Mutating a minibinder against a UPF0102 protein

The target was the UPF0102 protein SAMN04487830_10365 from Eubacteriales, possibly represented here by a single domain.

Target sequence: MNSRKQGNDFEKLAANFLKTQGMTILKLNFYCKMGEVDIIAKDEEYLVFVEVKYRKSSAKGSGFEAVNFNKMRKISRVADYYMFSHHYSGDTNVRFDVVVIEEGHLKHLKNAFEYIPVC

Starting binder sequence: SNRVISDEPLVVIYRKEGLLRARIVPAGELLDRNEIRRAGGEVLLIIEVKDRADAERVAKGVVAMN

Structure prediction before any mutation:
């Protein structure tokens, strides 16, 4: 069994869950020169960029684990690239979500972080 | 933990004999992951859902991935 194939299976399962919740899946495993994002989807008026995070069993406190700032910045640049290359307008509603998988348990965190502007 | 009781219904996604499968566990009922493993399954995800209708939508979506 290929470990890369297993990772893709979890992202596909997460995308399928989002789809059952009313979202439209646009891309899986989107890569560009700015970085990568696990899922690009549409939820009502929002274009949504979703990061899937895996947590092993953890005795280290909070059930919430934020995506670090560097990852947020990279995902923001991927969003810029995707929107430009697919002709989205500047008034497009954009949202950044996280799907956390911890000990097999999946949680979908809507609007988990904000867009990081280029500075 | 291998033994889970939730106030919400659960959908357990597992692989058995090369196929993705889903089991709905009603709210308040015991999920024992080892029961699935002893039957030859590999537990992949456990998802809390709002109600039985939502559980059925999720379960159907899993089966459709095969």
């Amino acid at each position: 069994m290929n470990s890369r194939k297993q990772g893709n299976d979890f992202e596909k399962l997460a995308a399928n869950f989002l789809k059952t919740q009313g979202m439209t899946i646009l891309k899986l495993n989107f890569y560009c020169k700015m970085g990568e994002v696990d899922i690009i989807a549409k939820d009502e008026e929002y274009l949504v960029f979703v990061e899937v995070k895996y947590r092993k069993s953890s005795a280290k406190g909070s059930g919430f684990e934020a995506v670090n700032f560097n990852k947020m910045r990279k995902i923001s640049r991927v969003a810029d690239y995707y929107m430009f290359s697919h002709h989205y307008s500047g008034d497009t509603n954009v949202r950044f979500d996280v799907v956390v998988i911890e000990e097999g348990h999946l949680k979908h965190l809507k609007n988990a972080f904000e867009y990081i502007p280029v500075c | 933990s291998n033994r889970v009781i939730s106030d919400e219904p659960l959908v357990v996604i597992y692989r058995k004999e090369g196929l993705l499968r889903a089991r709905i566990v009603p709210a308040g009922e015991l999920l024992d992951r080892n029961e699935i493993r002893r039957a030859g399954g590999e537990v992949l995800l456990i998802i809390e859902v709002k109600d039985r209708a939502d559980a059925e939508r999720v379960a159907k979506g899993v089966v459709a991935m095969n």

Nothing here rests on measured binding; every structure and every outcome is a computed prediction.

The first design carried L45F and scored far below the starting binder. L45, in the binder's third strand, lay against F10 and L13 of a target helix and also reached the target's I101 and G104. With phenylalanine there, no reliable bound arrangement emerged. An aromatic ring is as hydrophobic as leucine but longer and more rigid, so the likely difficulty was fitting it into an enclosed space. The starting binder remained the incumbent, the best design so far and the basis for the next mutation.

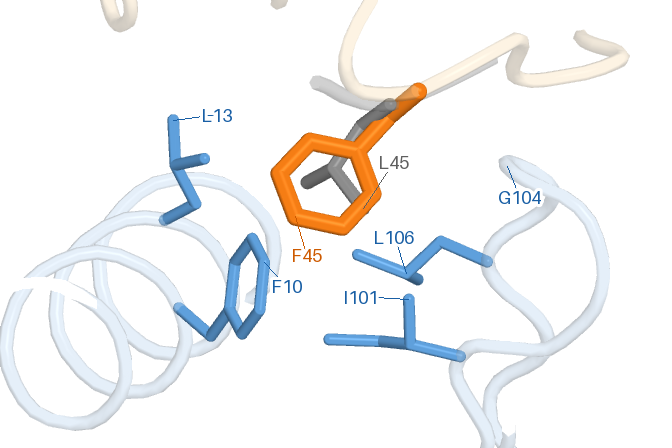
L45F is shown with the old side chain in gray, the new one in orange, and target residues F10, L13, I101, G104 and L106 in blue. These views use one predicted model apiece and draw its polar contacts as dashes; the text goes by what most predictions agree on, which may be fewer bonds.

G61A was predicted to bind far better than the incumbent. Position 61 lies in the binder's second helix, and its backbone formed a hydrogen bond to the target's N16 both before and after the mutation, so the contacts do not explain the gain. Alanine favors helical geometry much more than glycine does, and it may have steadied the helix that faces the target. G61A was carried forward.

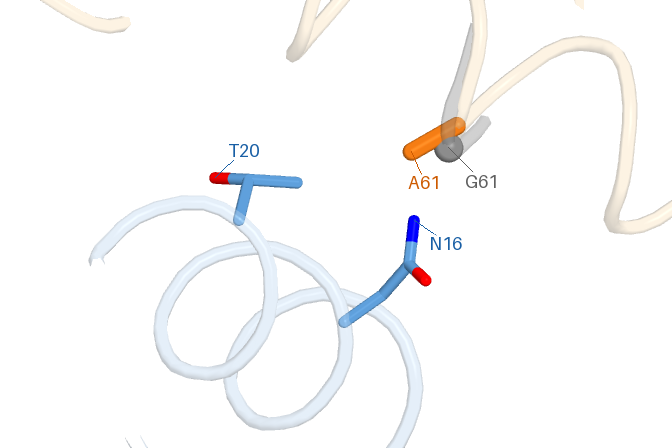
G61A is shown with target residues N16 and T20.

A27P scored far below the new incumbent. This residue sits in a binder loop, and neither alanine nor proline made lasting contact with the target. The interface therefore offers no direct explanation, though proline restricts the backbone and could have disturbed the binder's own fold. Alanine was retained.

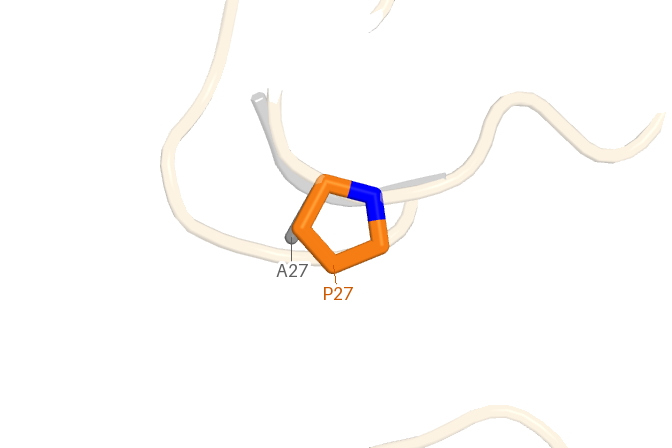
A27P is shown, with no target residue near enough to be drawn.

The mutation D54E was computed to be strongly unfavorable. D54, in the binder's second helix, had been hydrogen-bonded to the target's Q21, whereas the glutamate design could not be placed on the target with confidence. Both side chains end in a carboxylate, but glutamate holds it one methylene farther from the backbone. That extra reach and flexibility may have suited the local geometry poorly, and the mutation was dropped.

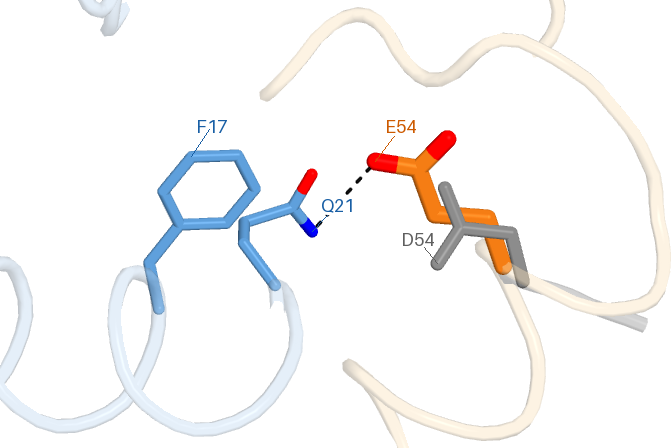
D54E is shown with target residues F17 and Q21.

With V58I, the design was predicted to bind much worse. V58, one turn farther along the same binder helix, rested against the target's F17, and its replacement left the binding mode uncertain. Isoleucine keeps the branching and hydrophobicity of valine while adding a single carbon. A plausible reading is that even this much extra volume crowded the place where the binder's helix met the target's. Valine stayed.

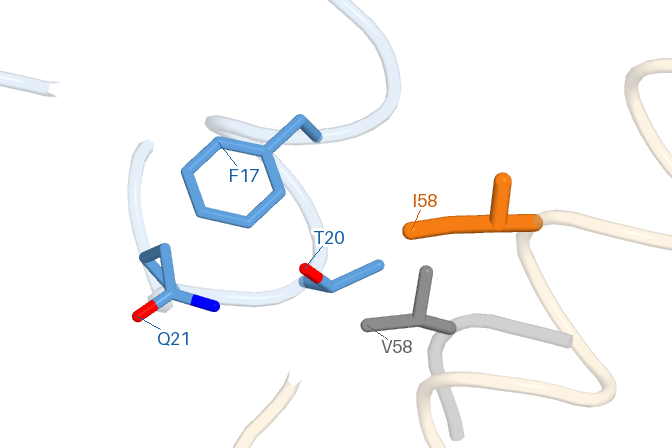
V58I is shown with target residues F17, T20 and Q21.

V4T scored well below the incumbent, a large loss. V4, in the loop at the binder's N terminus, had leaned on the target's H105, but threonine kept no stable contact and the binder shifted on the target. The binder's S1 lost its backbone hydrogen bond to the target's E103, its L44 moved from the target's L13 to F10, and its L45 came away from F10. New contacts joined binder E42 to target K56 in a salt bridge, and binder M65 to target D9, without making up the loss. Threonine is about the size of valine, so it may have given up a nonpolar contact while being too short to form a useful polar one. It was not kept.

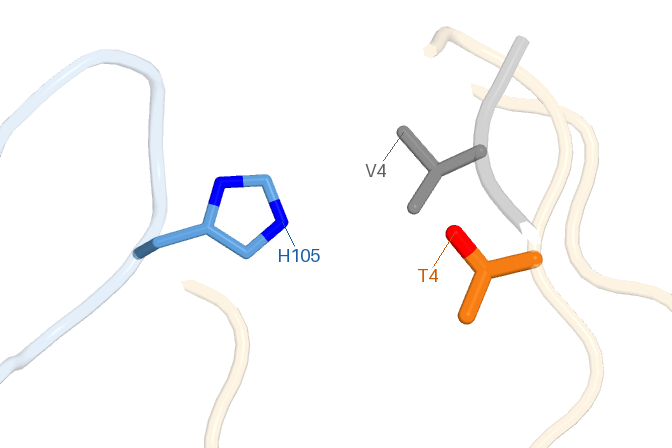
V4T is shown with target residue H105.

L44I was computed to be highly unfavorable. L44, in the binder's third strand, had covered the target's L13, and with isoleucine the prediction gave no dependable complex. The two residues are isomers, but isoleucine branches next to the backbone and leucine one carbon farther out. Isoleucine is generally comfortable in a strand, which suggests that the problem was the shape presented to the target helix. The incumbent was unchanged.

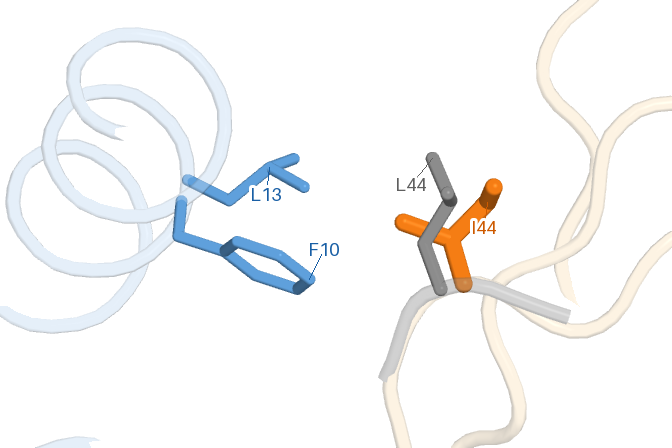
L44I is shown with target residues F10 and L13.

V4E was predicted to bind better than the incumbent. Where valine had simply lain against the target's H105, glutamate formed a hydrogen bond with it. The gain came despite losses elsewhere: the backbone hydrogen bond from binder S1 to target E103, a salt bridge from binder R15 to target D9, and a hydrogen bond from binder R33 to H105. Glutamate is longer than threonine and is a strong hydrogen-bond acceptor, so it could presumably reach the histidine ring where the shorter polar residue could not. The design with G61A+V4E became the incumbent.

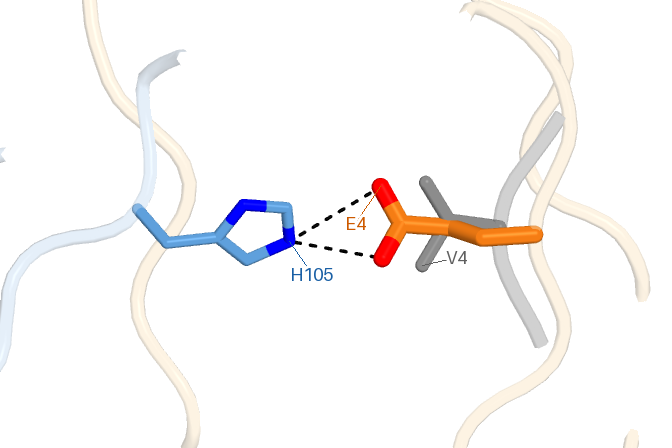
V4E is shown with target residue H105.

E4G, at the same position, scored far below that incumbent. The hydrogen bond to the target's H105 disappeared with the side chain, and glycine made no persistent contact in its place. Glycine may also have loosened the terminal loop. The two residues at this position that engaged H105, valine and glutamate, both fared much better than the replacements that let go of it, which points to that contact as worth preserving. Glutamate was kept.

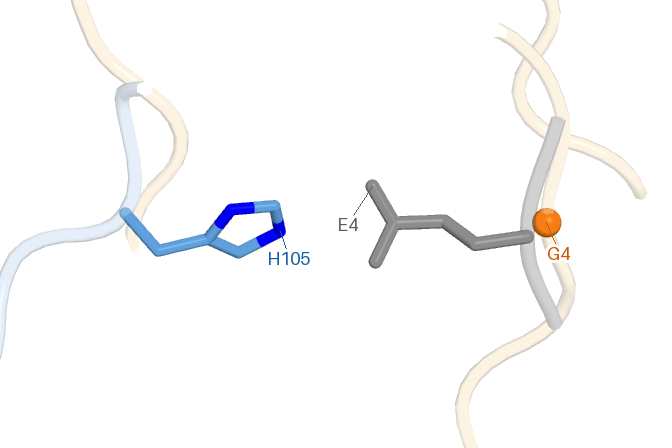
E4G is shown with target residue H105.

L45F, made this time on the G61A+V4E background, was predicted to bind far worse. In this incumbent, binder L45 was nestled among the target's F10, L13, I101 and L106, and phenylalanine once more left no convincing bound structure. The mutations gained elsewhere had evidently not made the site more tolerant of a ring, and leucine remained.

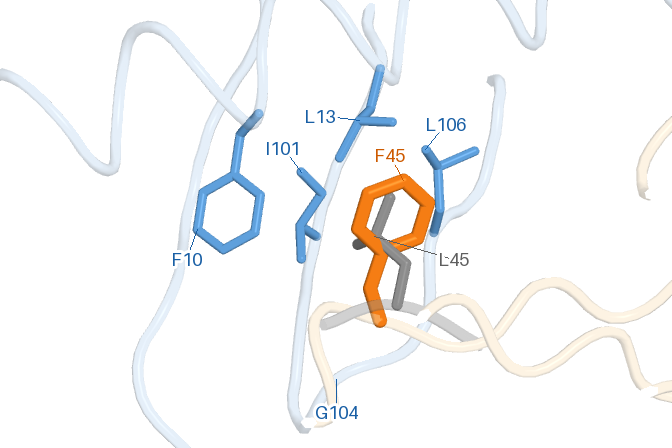
L45F is shown with target residues F10, L13, I101, G104 and L106.

L45Y was computed to be very unfavorable. It replaced the same leucine, with its contacts to the target's F10, L13, I101 and L106, and the resulting design had no well-defined position on the target. Tyrosine adds a hydroxyl to the ring, bringing more length and a polar group to a nonpolar site. Since phenylalanine failed without that hydroxyl, the size and shape of the ring are the simplest explanation for both. This mutation was discarded as well.

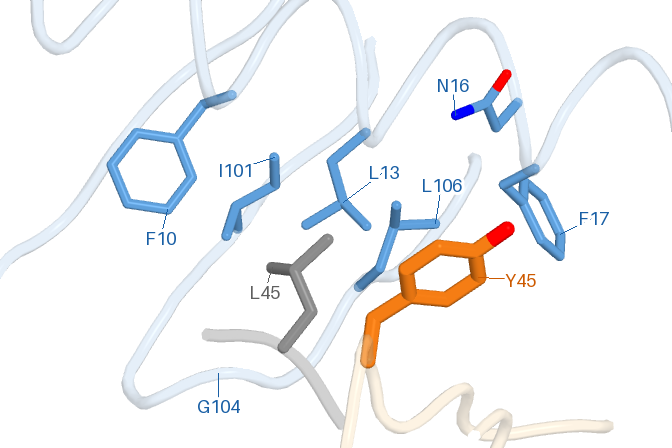
L45Y is shown with target residues F10, L13, N16, F17, I101, G104 and L106.

V62F scored above the incumbent. V62, in the binder's second helix, had only grazed the target's N16, whereas phenylalanine spread across L13, N16 and F17 on the face of the target helix. Elsewhere, binder R33 regained its hydrogen bond to target H105, binder L44 added a contact with target F10, and binder I46 settled against target G104. The binder's D54 and V58 lost their respective contacts with the target's Q21 and F17. The ring appears to have filled space that valine left empty, in contrast to position 45, where leucine was already closely surrounded. The design with G61A+V4E+V62F took over as the incumbent.

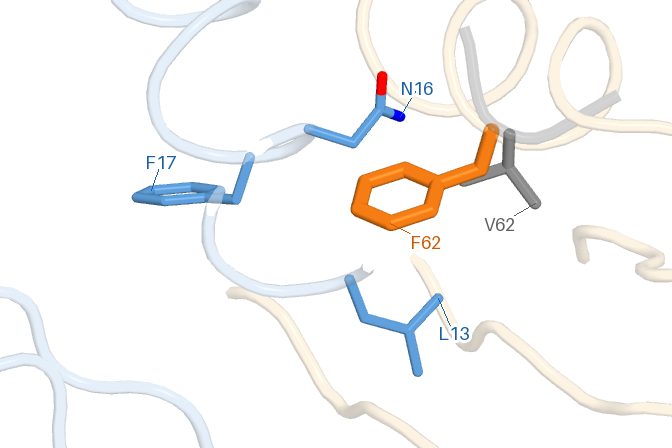
V62F is shown with target residues L13, N16 and F17.

I46L scored about level with the incumbent. Residue 46, in the binder's third strand, formed backbone-to-backbone hydrogen bonds with the target's G104 and L106, in the manner of paired β-strands, and also lay against G104 and H105. Leucine preserved all of this. Because the pairing uses main-chain atoms, it can probably accommodate either isomer, although the reverse exchange had been costly at position 44. With nothing gained, isoleucine stayed.

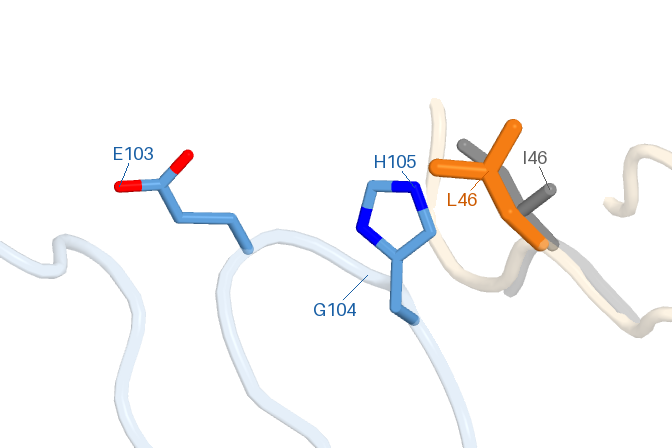
I46L is shown with target residues E103, G104 and H105.

For I47R, the computed effect was strongly unfavorable. I47, next along the binder strand, had been in contact with the target's F17. Arginine kept that contact and added hydrogen bonds to the target's T20 and Q21. However, binder L45 came away from target L13, and binder I46 lost both its contact with target G104 and its backbone hydrogen bond to target L106. The long, charged side chain seems to have reached its new partners at the expense of the strand pairing and the hydrophobic packing beside it. The mutation was rejected.

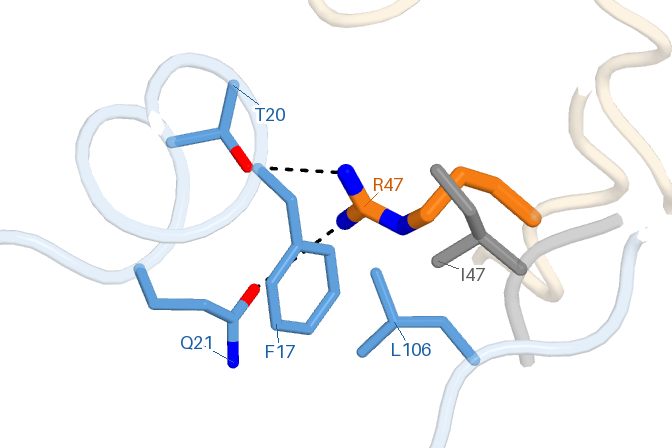
I47R is shown with target residues F17, T20, Q21 and L106.

F62D was predicted to bind worse than the incumbent. Aspartate formed a hydrogen bond to the target's N16 but gave up the ring's broad contact with L13, N16 and F17. Binder D54 recovered its hydrogen bond to target Q21 and binder V58 met target T20, while the contacts of binder L44 with target F10 and binder I46 with target G104 were lost. A small charged group is a poor cover for leucine and phenylalanine side chains, and the added hydrogen bonds apparently did not compensate. Phenylalanine was retained.

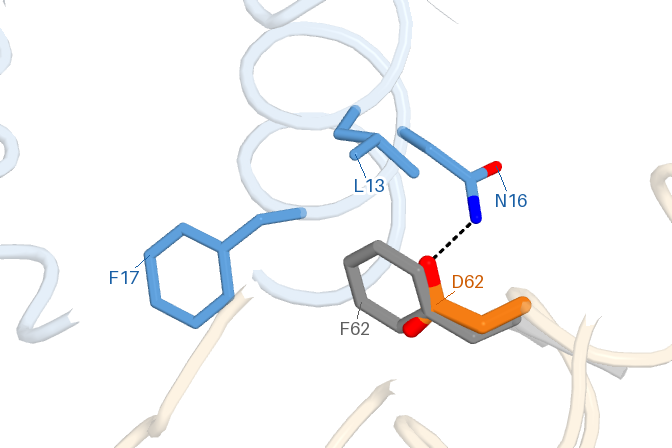
F62D is shown with target residues L13, N16 and F17.

With F62Y, predicted binding was essentially unchanged. Tyrosine lay on the target's L13, N16 and F17 as phenylalanine had, and added hydrogen bonds to the backbone of L13 and F17. Binder V58 gained a contact with target T20, and binder L45 lost one with target L13. The similar outcomes suggest that the shared aromatic ring supplied the benefit, with no net advantage from the hydroxyl. The incumbent stood.

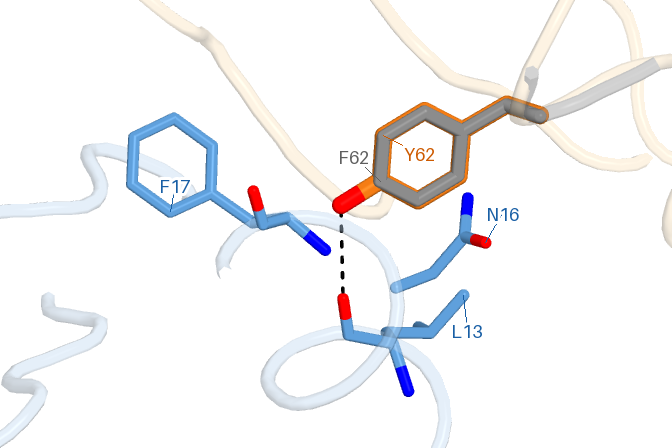
F62Y is shown with target residues L13, N16 and F17.

The best design overall carried V4E+G61A+V62F. It scored far above the starting binder, and its interface was predicted with confidence.

Final binder sequence: SNREISDEPLVVIYRKEGLLRARIVPAGELLDRNEIRRAGGEVLLIIEVKDRADAERVAKAFVAMN

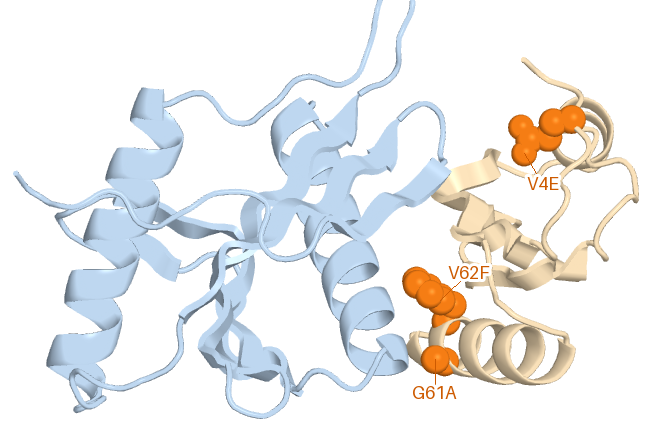
The whole final complex is shown with the target in pale blue, the binder in pale orange, and the side chains that differ from the start as orange spheres.

For this target, the predictions favor a binder strand that pairs through residue 46 with the backbone of the target's G104 and L106, with isoleucine or leucine serving equally well. Around it they favor aliphatic side chains: leucine at 44 against the target's F10 and L13, leucine at 45 among F10, L13, I101 and L106, and isoleucine at 47 against F17. On the binder's second helix, they favor alanine over glycine at 61 and an aromatic ring at 62 to cover the target's L13, N16 and F17, alongside the untested binder M65 on the target's K12, L13 and N16. At the polar edge, they favor glutamate at 4 reaching the target's H105, while binder R33, also untested, bonds to that histidine and to the backbone of the target's E103.

The predictions disfavor rings at binder position 45, isoleucine at 44, slightly longer side chains at 54 and 58, proline at 27, and residues at 4 that lose touch with the target's H105. They also weigh against charged replacements such as arginine at 47 or aspartate at 62, whose new hydrogen bonds came at the cost of strand pairing or hydrophobic contact.